The surface this binder covers is a greasy floor with a charged rim: strands lined with leucine, isoleucine and valine, bordered by loops that carry both positive and negative side chains. It belongs to the Mif2/CENP-C cupin domain-containing protein from the tick Ixodes. CENP-C proteins help build the kinetochore, where chromosomes attach to the spindle. Everything below, structures and outcomes alike, is computed by a prediction model and remains untested at the bench.

Target sequence: MRNHVFTKQRRDVELLDGELRPVGKTAPVGLGLLVSTDHVTVGILRLLPSAVKGYSETRDHDTILLTTDNSVVVERRGSWEVLSRNSSSYICRGMPYSIRNISPAPAEVYIILVTPC

Starting binder, 83 residues: MNQEERIEKKLGIELTDKEMNAVLNIKFHQQFFGPGRSKKYILKAVAEKAKGFYEKAKSRGNKKRAKKFFNLYKLLKKQLKKQ

Co-folded model of the target and the binder:
Amino acid sequence: MRNHVFTKQRRDVELLDGELRPVGKTAPVGLGLLVSTDHVTVGILRLLPSAVKGYSETRDHDTILLTTDNSVVVERRGSWEVLSRNSSSYICRGMPYSIRNISPAPAEVYIILVTPC
Amino acid sequence: MNQEERIEKKLGIELTDKEMNAVLNIKFHQQFFGPGRSKKYILKAVAEKAKGFYEKAKSRGNKKRAKKFFNLYKLLKKQLKKQ
Repeated sequence: MRNHVFTKQRRDVELLDGELRPVGKTAPVGLGLLVSTDHVTVGILRLLPSAVKGYSETRDHDTILLTTDNSVVVERRGSWEVLSRNSSSYICRGMPYSIRNISPAPAEVYIILVTPC
Repeated sequence: MNQEERIEKKLGIELTDKEMNAVLNIKFHQQFFGPGRSKKYILKAVAEKAKGFYEKAKSRGNKKRAKKFFNLYKLLKKQLKKQ
């Protein structure tokens, strides 16, 4: 029986671009998988300065955003808010949102996708 | 039956950890970026991974495994034309 909980340390996560190729250090948006189960997926979103995770919603998952050392801007329903460093936000499925890095440094945001009961 | 077993059953192939990681990243990208990632996107992404896995298996001399991935690739390409 294979190990069915896919988990990695942060330093071992490979960030991929929208074509699922390794980003290295220069692609504006990178996403990498940290944990994957039936109900919970954890990953890392890296946004270079001025980069945007485009405005869209999830269909079947709620989303938790957890910032680390850098803040990001989250836009939803036509307004936006700053998500300060070391902070969280909960986004219900079906709610379109975007994430933008307006700082001069790269930002990493932990993404937790949860299937509601 | 867990997530990984369901994936292997659907694809008809037992996957290594690296191969499963690639497939789970497709799932994650589709989940996170939302509706812009259609069934066509998933089929195309898995087909490209199957082609890559075929090439690796072929280069390592594993003809049986290479054939399995080549057949999967062909099936996924056919399904793409129906989209």

On the target, Val29, Leu31, Leu33, Leu45, Ile111 and Leu113 supply the greasy floor. Arg2 and Lys8 bring positive charge to the rim, while Glu14, Asp17 and Asp38 bring negative charge. The binder lays its second helix over the floor, with Phe28, Phe32 and Phe33 facing down. Its first helix runs along the rim, where Glu8 pairs with target Arg2 and Arg6 with target Asp38. Each step below mutates the parent, meaning the best design so far.

## Step 1: L24F and F32A

Could L24F with F32A boost the binder's affinity for the target? In the parent, Leu24 rests on target Phe6, and Phe32 reaches Leu31, Leu45, Lys53 and Ile111.

No, the pair is predicted to reduce binding, and by a lot. The model finds no pose it trusts, so there are no new contacts to read. Alanine is far smaller than phenylalanine and probably leaves the greasy floor poorly covered, though L24F may share the blame. The parent stays.

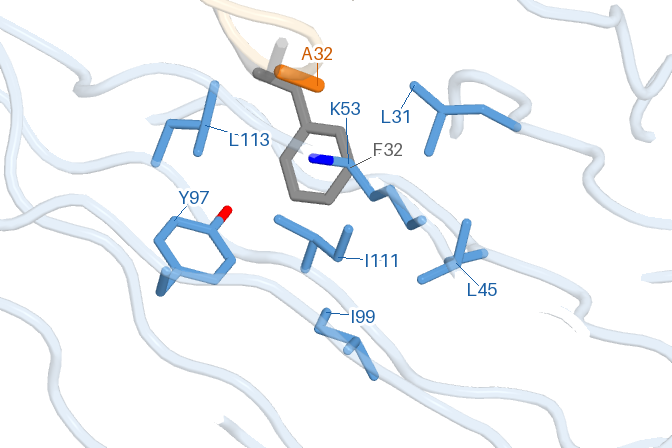
Close-up of F32A, with the old side chain in gray, the new one in orange and target residues, including Leu31, Leu45, Lys53 and Ile111, in blue. The close-ups each come from a single predicted structure, whose polar contacts are dashed; only those that persist from model to model count as bonds in the text.

## Step 2: D17E, I26T and Q31H

Is the variant with D17E, I26T and Q31H a stronger or weaker binder than the parent? Binder Asp17 forms a salt bridge with target Arg2, Ile26 sits against Leu20, and Gln31 hydrogen-bonds to His61 while touching Leu113.

Weaker, by a wide predicted margin. Again no reliable pose emerges. Threonine is more polar than isoleucine and may suit target Leu20 less well, but three mutations arrive together and nothing separates them. The parent stays.

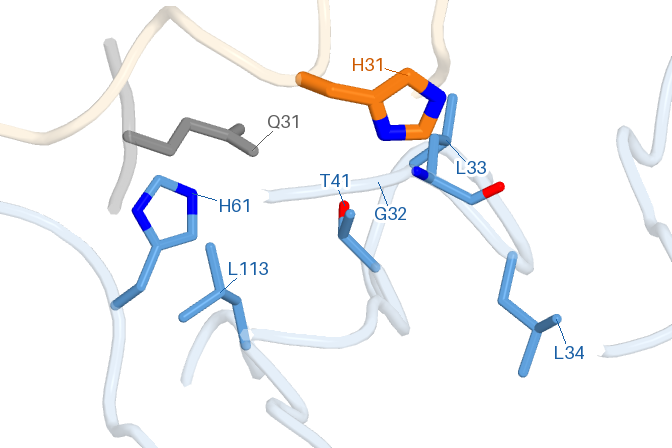
Close-up of Q31H, laid onto the earlier design's pose, near target His61 and Leu113.

## Step 3: E8K, L15N and F28L

Might E8K, L15N and F28L together be expected to make the binder hold the target more poorly? Glu8 makes a salt bridge with target Arg2, and the backbone of Leu15 hydrogen-bonds to the same arginine. Phe28 covers a broad patch: Leu31, Gly32, Leu33, Thr41, Gly43, Ile111 and Leu113.

Yes, much poorer binding is expected, with no dependable pose. The binder's new Lys8 would put a positive charge where the parent pairs a negative one with Arg2, so repulsion is a likely contributor. The other two mutations can't be ruled out. The parent stays.

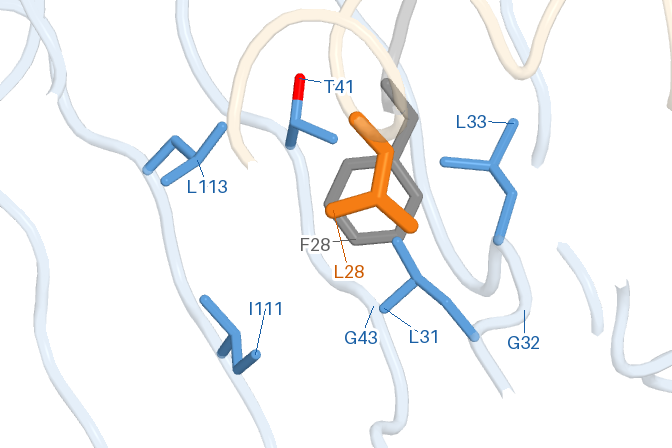
Close-up of F28L over target Leu31, Leu33, Ile111 and Leu113.

## Step 4: F28M and H29K

I'd be much obliged if you could tell me whether F28M with H29K improves the binder's affinity for the target. Phe28 covers the broad patch just described, and His29 nestles against Leu16, Leu20 and Leu31.

No, affinity is predicted to drop sharply. Met28 keeps Leu31, Gly32, Leu33 and Thr41 but loses Gly43, Ile111 and Leu113. Lys29 keeps its three leucines, and its side chain adds hydrogen bonds to the backbone of Leu16 and Leu31. Those extra bonds evidently don't rescue the design. The likely reason is the narrower greasy cover from Met28, perhaps along with a charge placed among leucines. The parent stays.

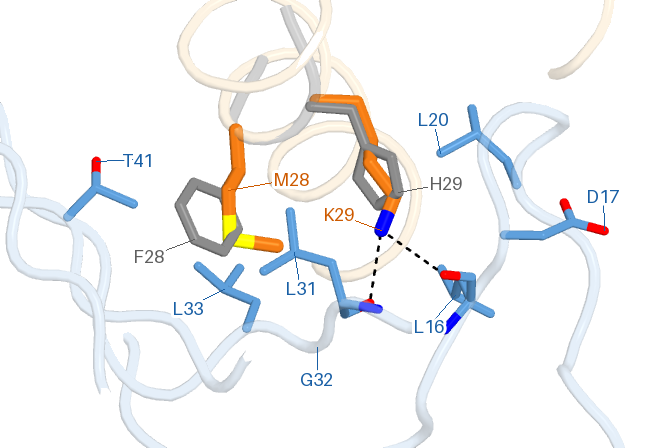
Close-up of F28M and H29K beside target Leu16, Leu20, Leu31 and Leu33.

## Step 5: E8F, R37E and K49L

Hypothetically, would E8F, R37E and K49L make this binder worse at binding the target, or better? Glu8 still holds its salt bridge with target Arg2, the side chain of Arg37 hydrogen-bonds to the backbone of Gly18, and Lys49 only grazes Leu20.

Worse, and by a large predicted margin. None of the three new side chains settles against the target, and Gln3 loses its hydrogen bond to Ser36. Phenylalanine has no charge to offer Arg2, which probably hurts, though the trio can't be untangled. The parent stays.

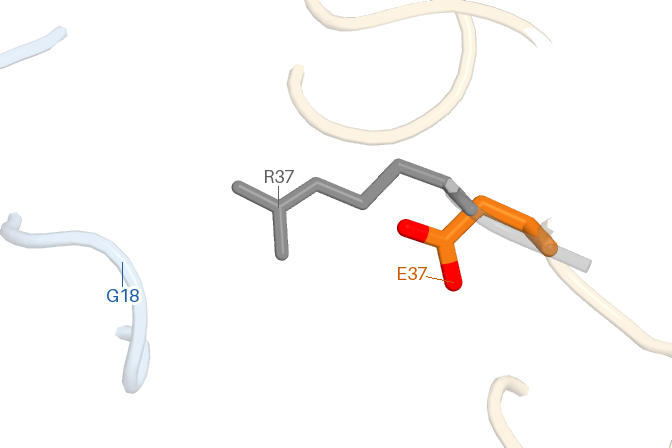
Close-up of R37E near target Gly18.

## Step 6: E4Q and N21D

Could E4Q with N21D boost the binder's affinity for the target? Glu4 leans on target His4, and Asn21 on target Phe6.

Yes, the pair is predicted to boost binding, by a plain margin. Gln4 now lies against Arg2. Asp21 keeps Phe6 and adds a salt bridge with Lys8, an attraction of opposite charges that plausibly helps. The two mutations come together, so neither earns the credit alone. Both carry forward in the new parent.

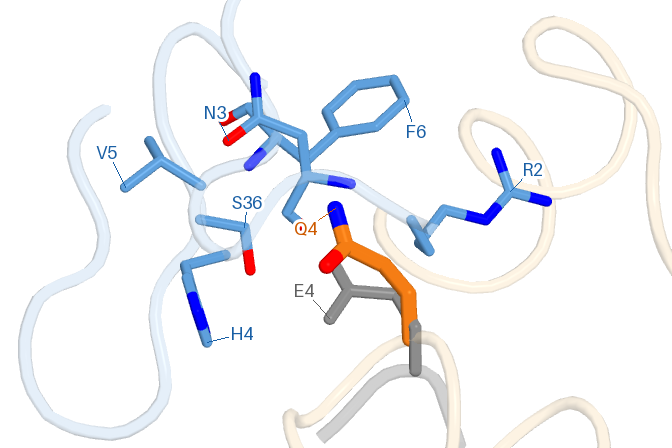
Close-up of E4Q near target Arg2, Asn3 and His4.

## Step 7: Q3T and A45L

Is the variant with Q3T and A45L a stronger or weaker binder than the parent? The side chain of Gln3 hydrogen-bonds to target Ser36 while its backbone bonds to Asp38. Ala45 makes only slight contact with Leu20.

Neither; it is predicted to be about on par. Thr3 keeps the backbone bond and gains a side-chain bond to Asp38, but gives up Ser36. Leu45 now sits firmly on Leu20. One polar contact replaces another, which may be why little changes overall. The parent stays, without these mutations.

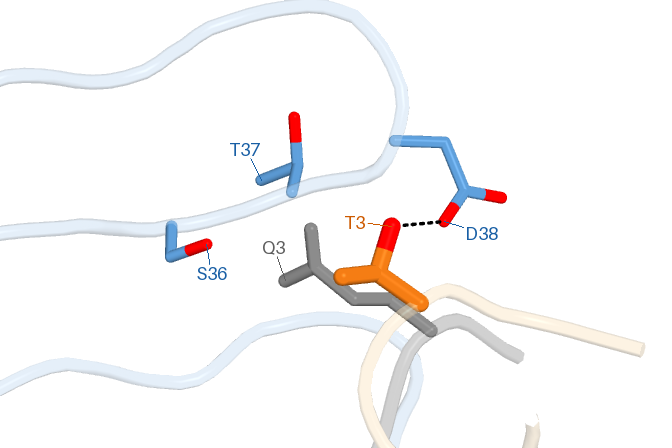
Close-up of Q3T near target Ser36, Thr37 and Asp38.

## Step 8: E5L and E8P

Might the variant with E5L and E8P be expected to bind the target more poorly? Glu5 brushes Met1 and Arg2, and Glu8 has its salt bridge with Arg2.

Yes, far poorer binding is expected. Neither new residue keeps a steady contact, and Gln3 loses its bonds to both Ser36 and Asp38. Removing two negative charges near a positive arginine is a likely cause. The parent stays.

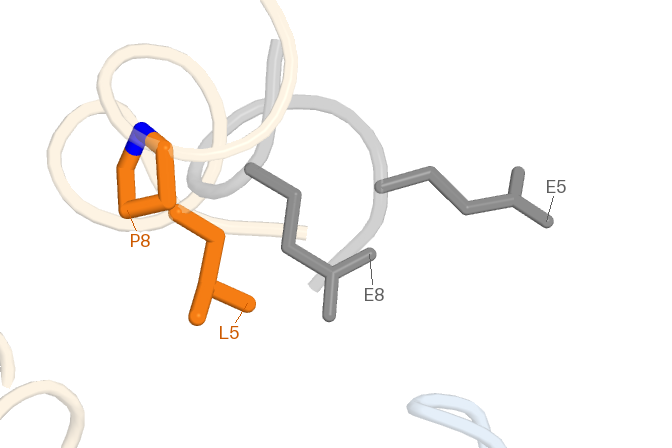
Close-up of E5L and E8P, with the old binder laid onto the new pose and no target residue close enough to be drawn.

## Step 9: M20L and Y41E

I'd be much obliged if you could tell me whether M20L with Y41E improves the binder's affinity for the target. Met20 rests on target Phe6, while Tyr41 makes only a light touch on Leu20.

No, affinity is predicted to fall a long way. Yet the binder's new Leu20 still rests on Phe6. Glu41 finds no steady partner, and the backbone bond from Gln3 to Asp38 disappears. These modest changes don't really explain so large a drop. The parent stays.

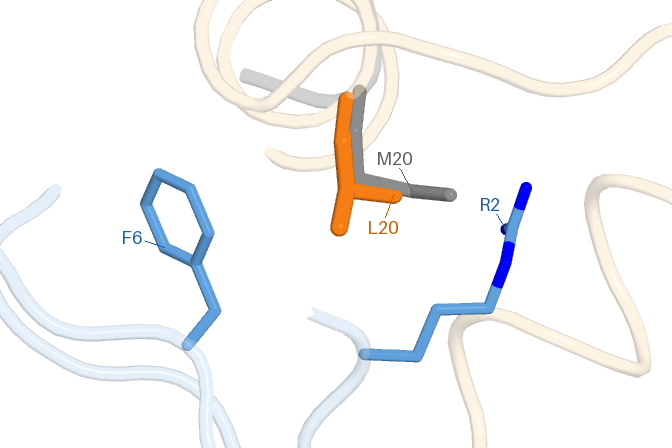
Close-up of M20L near target Arg2 and Phe6.

## Step 10: N2T, N25E and K56Q

Hypothetically, would N2T, N25E and K56Q make this binder worse at binding the target, or better? The side chain of Asn2 hydrogen-bonds to the backbone of Arg2, and the residue also touches His4. Asn25 touches Leu16 and bonds through its side chain to the backbone of Leu33. Lys56 has no steady contact.

Better, by a plain predicted margin. The binder shifts on the surface. Thr2 keeps its bond to Arg2 and touches Met1, Arg2 and Asn3; Glu25 meets Phe6 and forms a salt bridge with Lys8; Gln56 reaches Leu16 and Leu20. Some contacts go, including those of Phe28 and Gln31 with Leu113. The new charge pair with Lys8 may help, but the three mutations share the credit. All three carry forward.

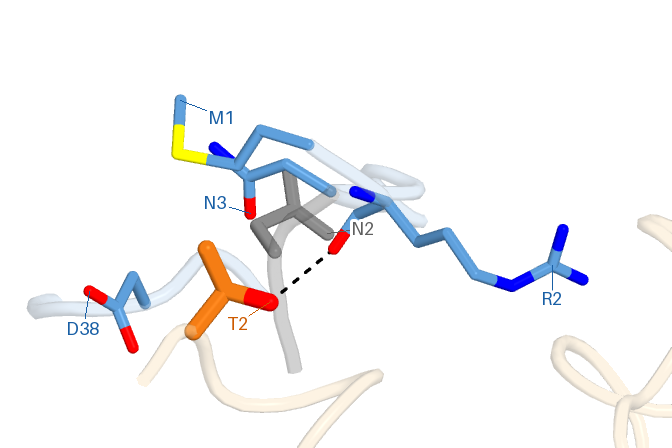
Close-up of N2T near target Met1, Arg2 and Asn3, with the old binder laid onto the new pose.

## Step 11: L15Q and R65M

Could L15Q with R65M boost the binder's affinity for the target? The backbone of Leu15 hydrogen-bonds to Arg2. Arg65 forms a salt bridge with target Glu14, though it also lies near the like charge of Lys8.

No, the pair is predicted to reduce binding severely. The binder takes up a different pose, in which Gln15 has no steady contact and Met65 touches Tyr90. Methionine carries no charge to pair with Glu14, a probable part of the loss. The parent stays.

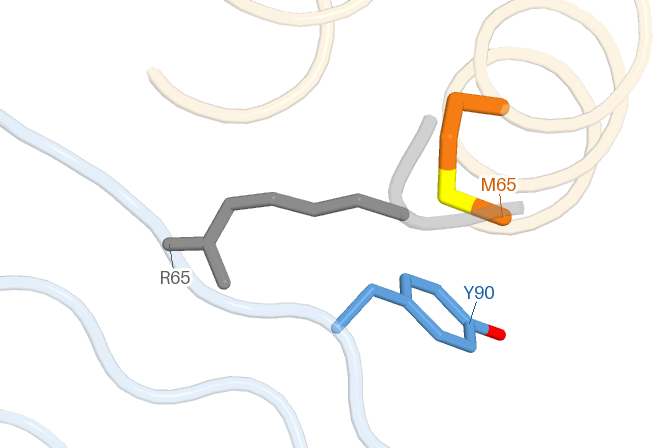
Close-up of R65M near target Tyr90, with the old binder laid onto the new pose.

## Step 12: L15T and H29E

Is the variant with L15T and H29E a stronger or weaker binder than the parent? Leu15 offers its backbone bond to Arg2. His29 touches Leu16 and Leu31, and its side chain bonds to the backbone of Leu31.

Weaker, by a large predicted margin. Thr15 keeps the backbone bond, but Glu29 retains only its touch on Leu31. Elsewhere, the salt bridge between binder Arg6 and target Asp38 is lost. A charged side chain probably sits uneasily among these leucines, as Lys29 may have done earlier. The parent stays.

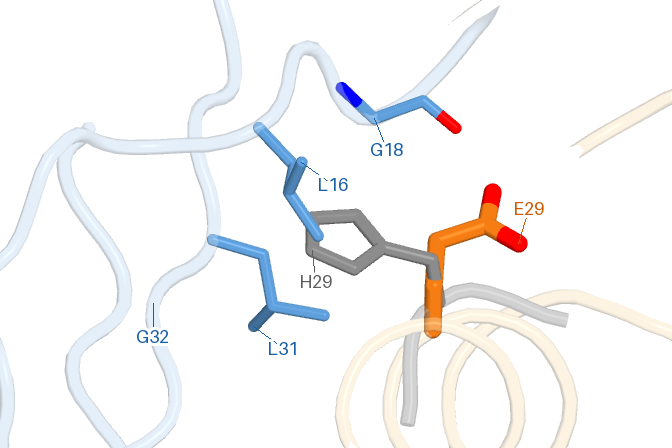
Close-up of H29E near target Leu16, Gly18 and Leu31.

## Step 13: L15W and K49P

Might the variant with L15W and K49P be expected to bind the target more poorly? Leu15 has the same backbone bond to Arg2, and Lys49 merely skims Gly18.

Yes, much poorer binding is expected. Trp15 keeps the backbone bond and Pro49 contacts nothing steadily. Phe28 and Phe32 even gain greasy contacts, but two salt bridges vanish: binder Arg6 with target Asp38, and binder Glu14 with target Arg2. Losing those charge pairs likely matters, though which mutation causes it is unclear. The parent stays.

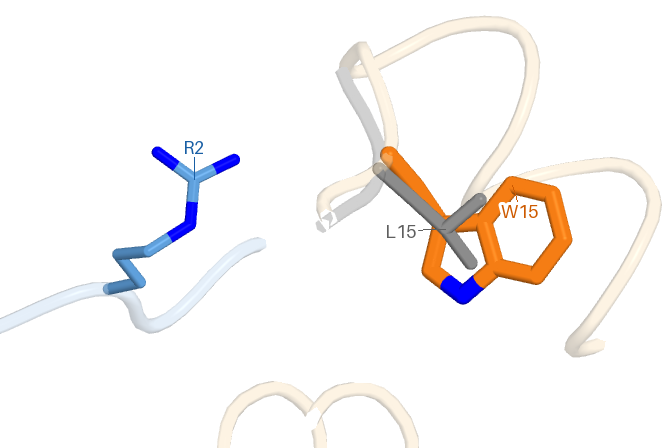
Close-up of L15W near target Arg2.

## Step 14: F32L and S38E

I'd be much obliged if you could tell me whether F32L with S38E improves the binder's affinity for the target. In the current parent, neither Phe32 nor Ser38 has a steady contact.

Yes, affinity is predicted to improve plainly. Leu32 now touches Leu31, and its backbone hydrogen-bonds to Lys53. Phe28 regains Leu113, while Glu25 gives up its salt bridge with Lys8 and touches Leu33. Glu38 still contacts nothing. A smaller greasy side chain may simply fit better at 32, but S38E can't be excluded as a contributor. Both carry forward.

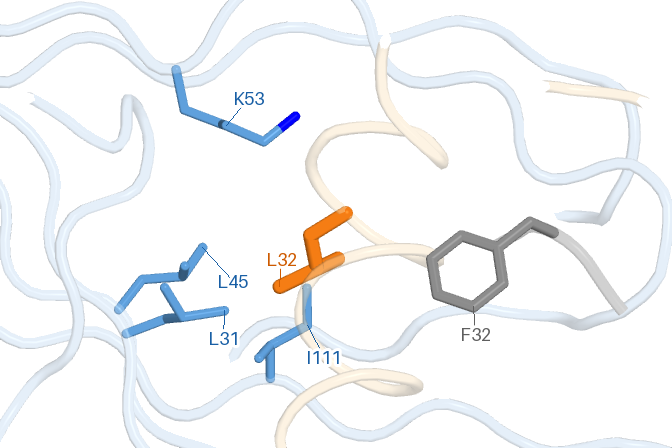
Close-up of F32L near target Leu31, Leu45, Lys53 and Ile111, with the old binder laid onto the new pose.

## Step 15: Q4V and F33R

Hypothetically, would Q4V with F33R make this binder worse at binding the target, or better? Gln4 touches Arg2, and its side chain bonds to the backbone of Asn3 and His4. Phe33 covers Gly18, Val29, Leu31 and Lys53.

Worse, by a large predicted margin. Val4 still touches Arg2 and His4 but loses both hydrogen bonds. Arg33 has only fleeting contact with Gly18, Tyr55, Ser56 and Glu57. A positive charge is probably a poor replacement for an aromatic ring beside Val29, Leu31 and the like-charged Lys53. The parent stays.

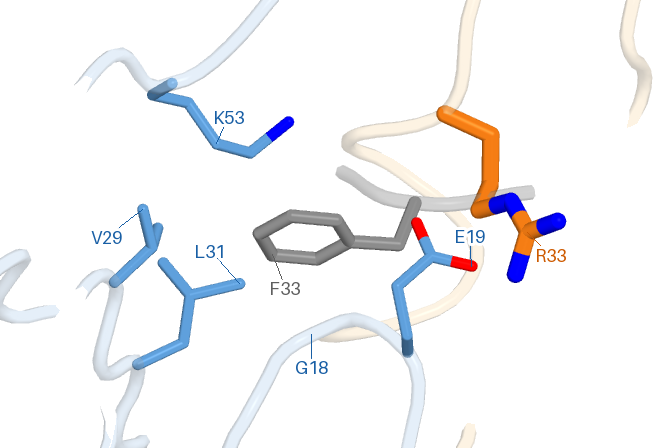
Close-up of F33R near target Gly18, Val29, Leu31 and Lys53.

## Step 16: Q3L and Q4E

Could Q3L with Q4E boost the binder's affinity for the target? Gln3 bonds to Ser36 through its side chain and to Asp38 through its backbone, and Gln4 holds Arg2, Asn3 and His4 as before.

No, the pair is predicted to reduce binding by a wide margin. The binder shifts, neither new residue finds a steady contact, and Thr2 loses Met1, Arg2 and Asn3. Leucine can't replace the side-chain hydrogen bond to Ser36, which probably contributes. The parent stays.

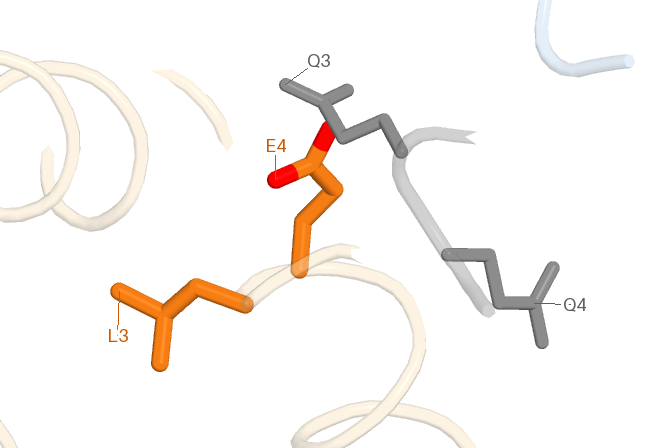
Close-up of Q3L and Q4E, with the old binder laid onto the new pose and no target residue close enough to be drawn.

## Step 17: M20H and E25L

Is the variant with M20H and E25L a stronger or weaker binder than the parent? Met20 touches target His4, and Glu25 touches Phe6 and Leu33.

Weaker, again by a large predicted margin. His20 stays on His4, while Leu25 moves to Leu16. Binder Phe53 loses Leu16 and Leu20, and His29 loses its bond to the backbone of Gly18. These losses fit the direction of the result, but don't show which mutation drives it. The parent stays.

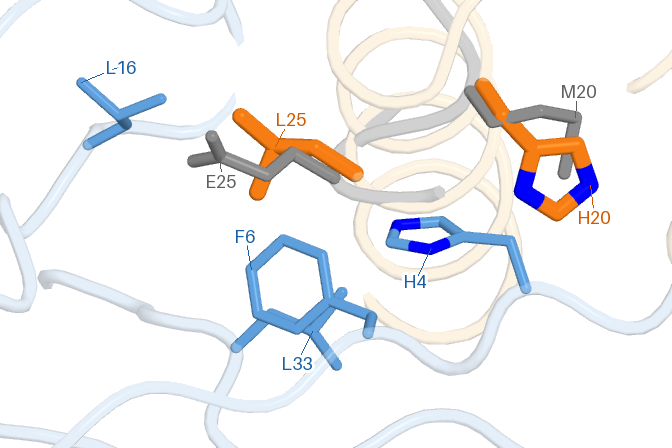
Close-up of E25L and M20H near target His4, Phe6, Leu16 and Leu33.

## What this target wants from a binder

The best design is the one from step 14, predicted to bind far better than the start. It carries N2T, E4Q, N21D, N25E, F32L, S38E and K56Q.

Final binder: MTQQERIEKKLGIELTDKEMDAVLEIKFHQQLFGPGREKKYILKAVAEKAKGFYEQAKSRGNKKRAKKFFNLYKLLKKQLKKQ

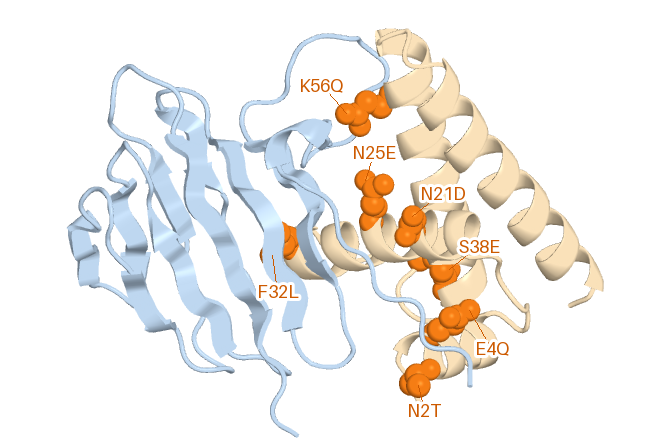
The whole final complex, with the target in pale blue, the binder in pale orange and the side chains that differ from the start as orange spheres.

The predictions favor a greasy second helix over the target's strands. Position 28 seems to want phenylalanine, since leucine and methionine both come with large losses. Position 33 also favors an aromatic over a charge. Position 32 appears to prefer leucine, with alanine probably too small. Next to them, His29 suits its leucine-lined spot better than lysine or glutamate does.

Along the rim, the predictions favor negative charge facing Arg2 and Lys8. Glu8 looks especially valuable: lysine, phenylalanine and proline there all accompany steep drops. Asp21 and Glu25 belong to improved sets. On the positive side, Arg6 pairs with Asp38, and Arg65 lies against Glu14. Polar side chains suit the start of the first helix, where Gln3 and Gln4 hydrogen-bond to the target; threonine at 3 is tolerated.

Some positions resist change for reasons the contacts leave open. Every replacement tried for Leu15 comes with a large loss, even when the backbone bond to Arg2 survives, and Met20 behaves much the same way. What the predictions advise against is charging the greasy center or trimming it to alanine, and giving up the negative charge at position 8. Since every step combines mutations, these lessons are leanings, and testing the mutations singly would sharpen them.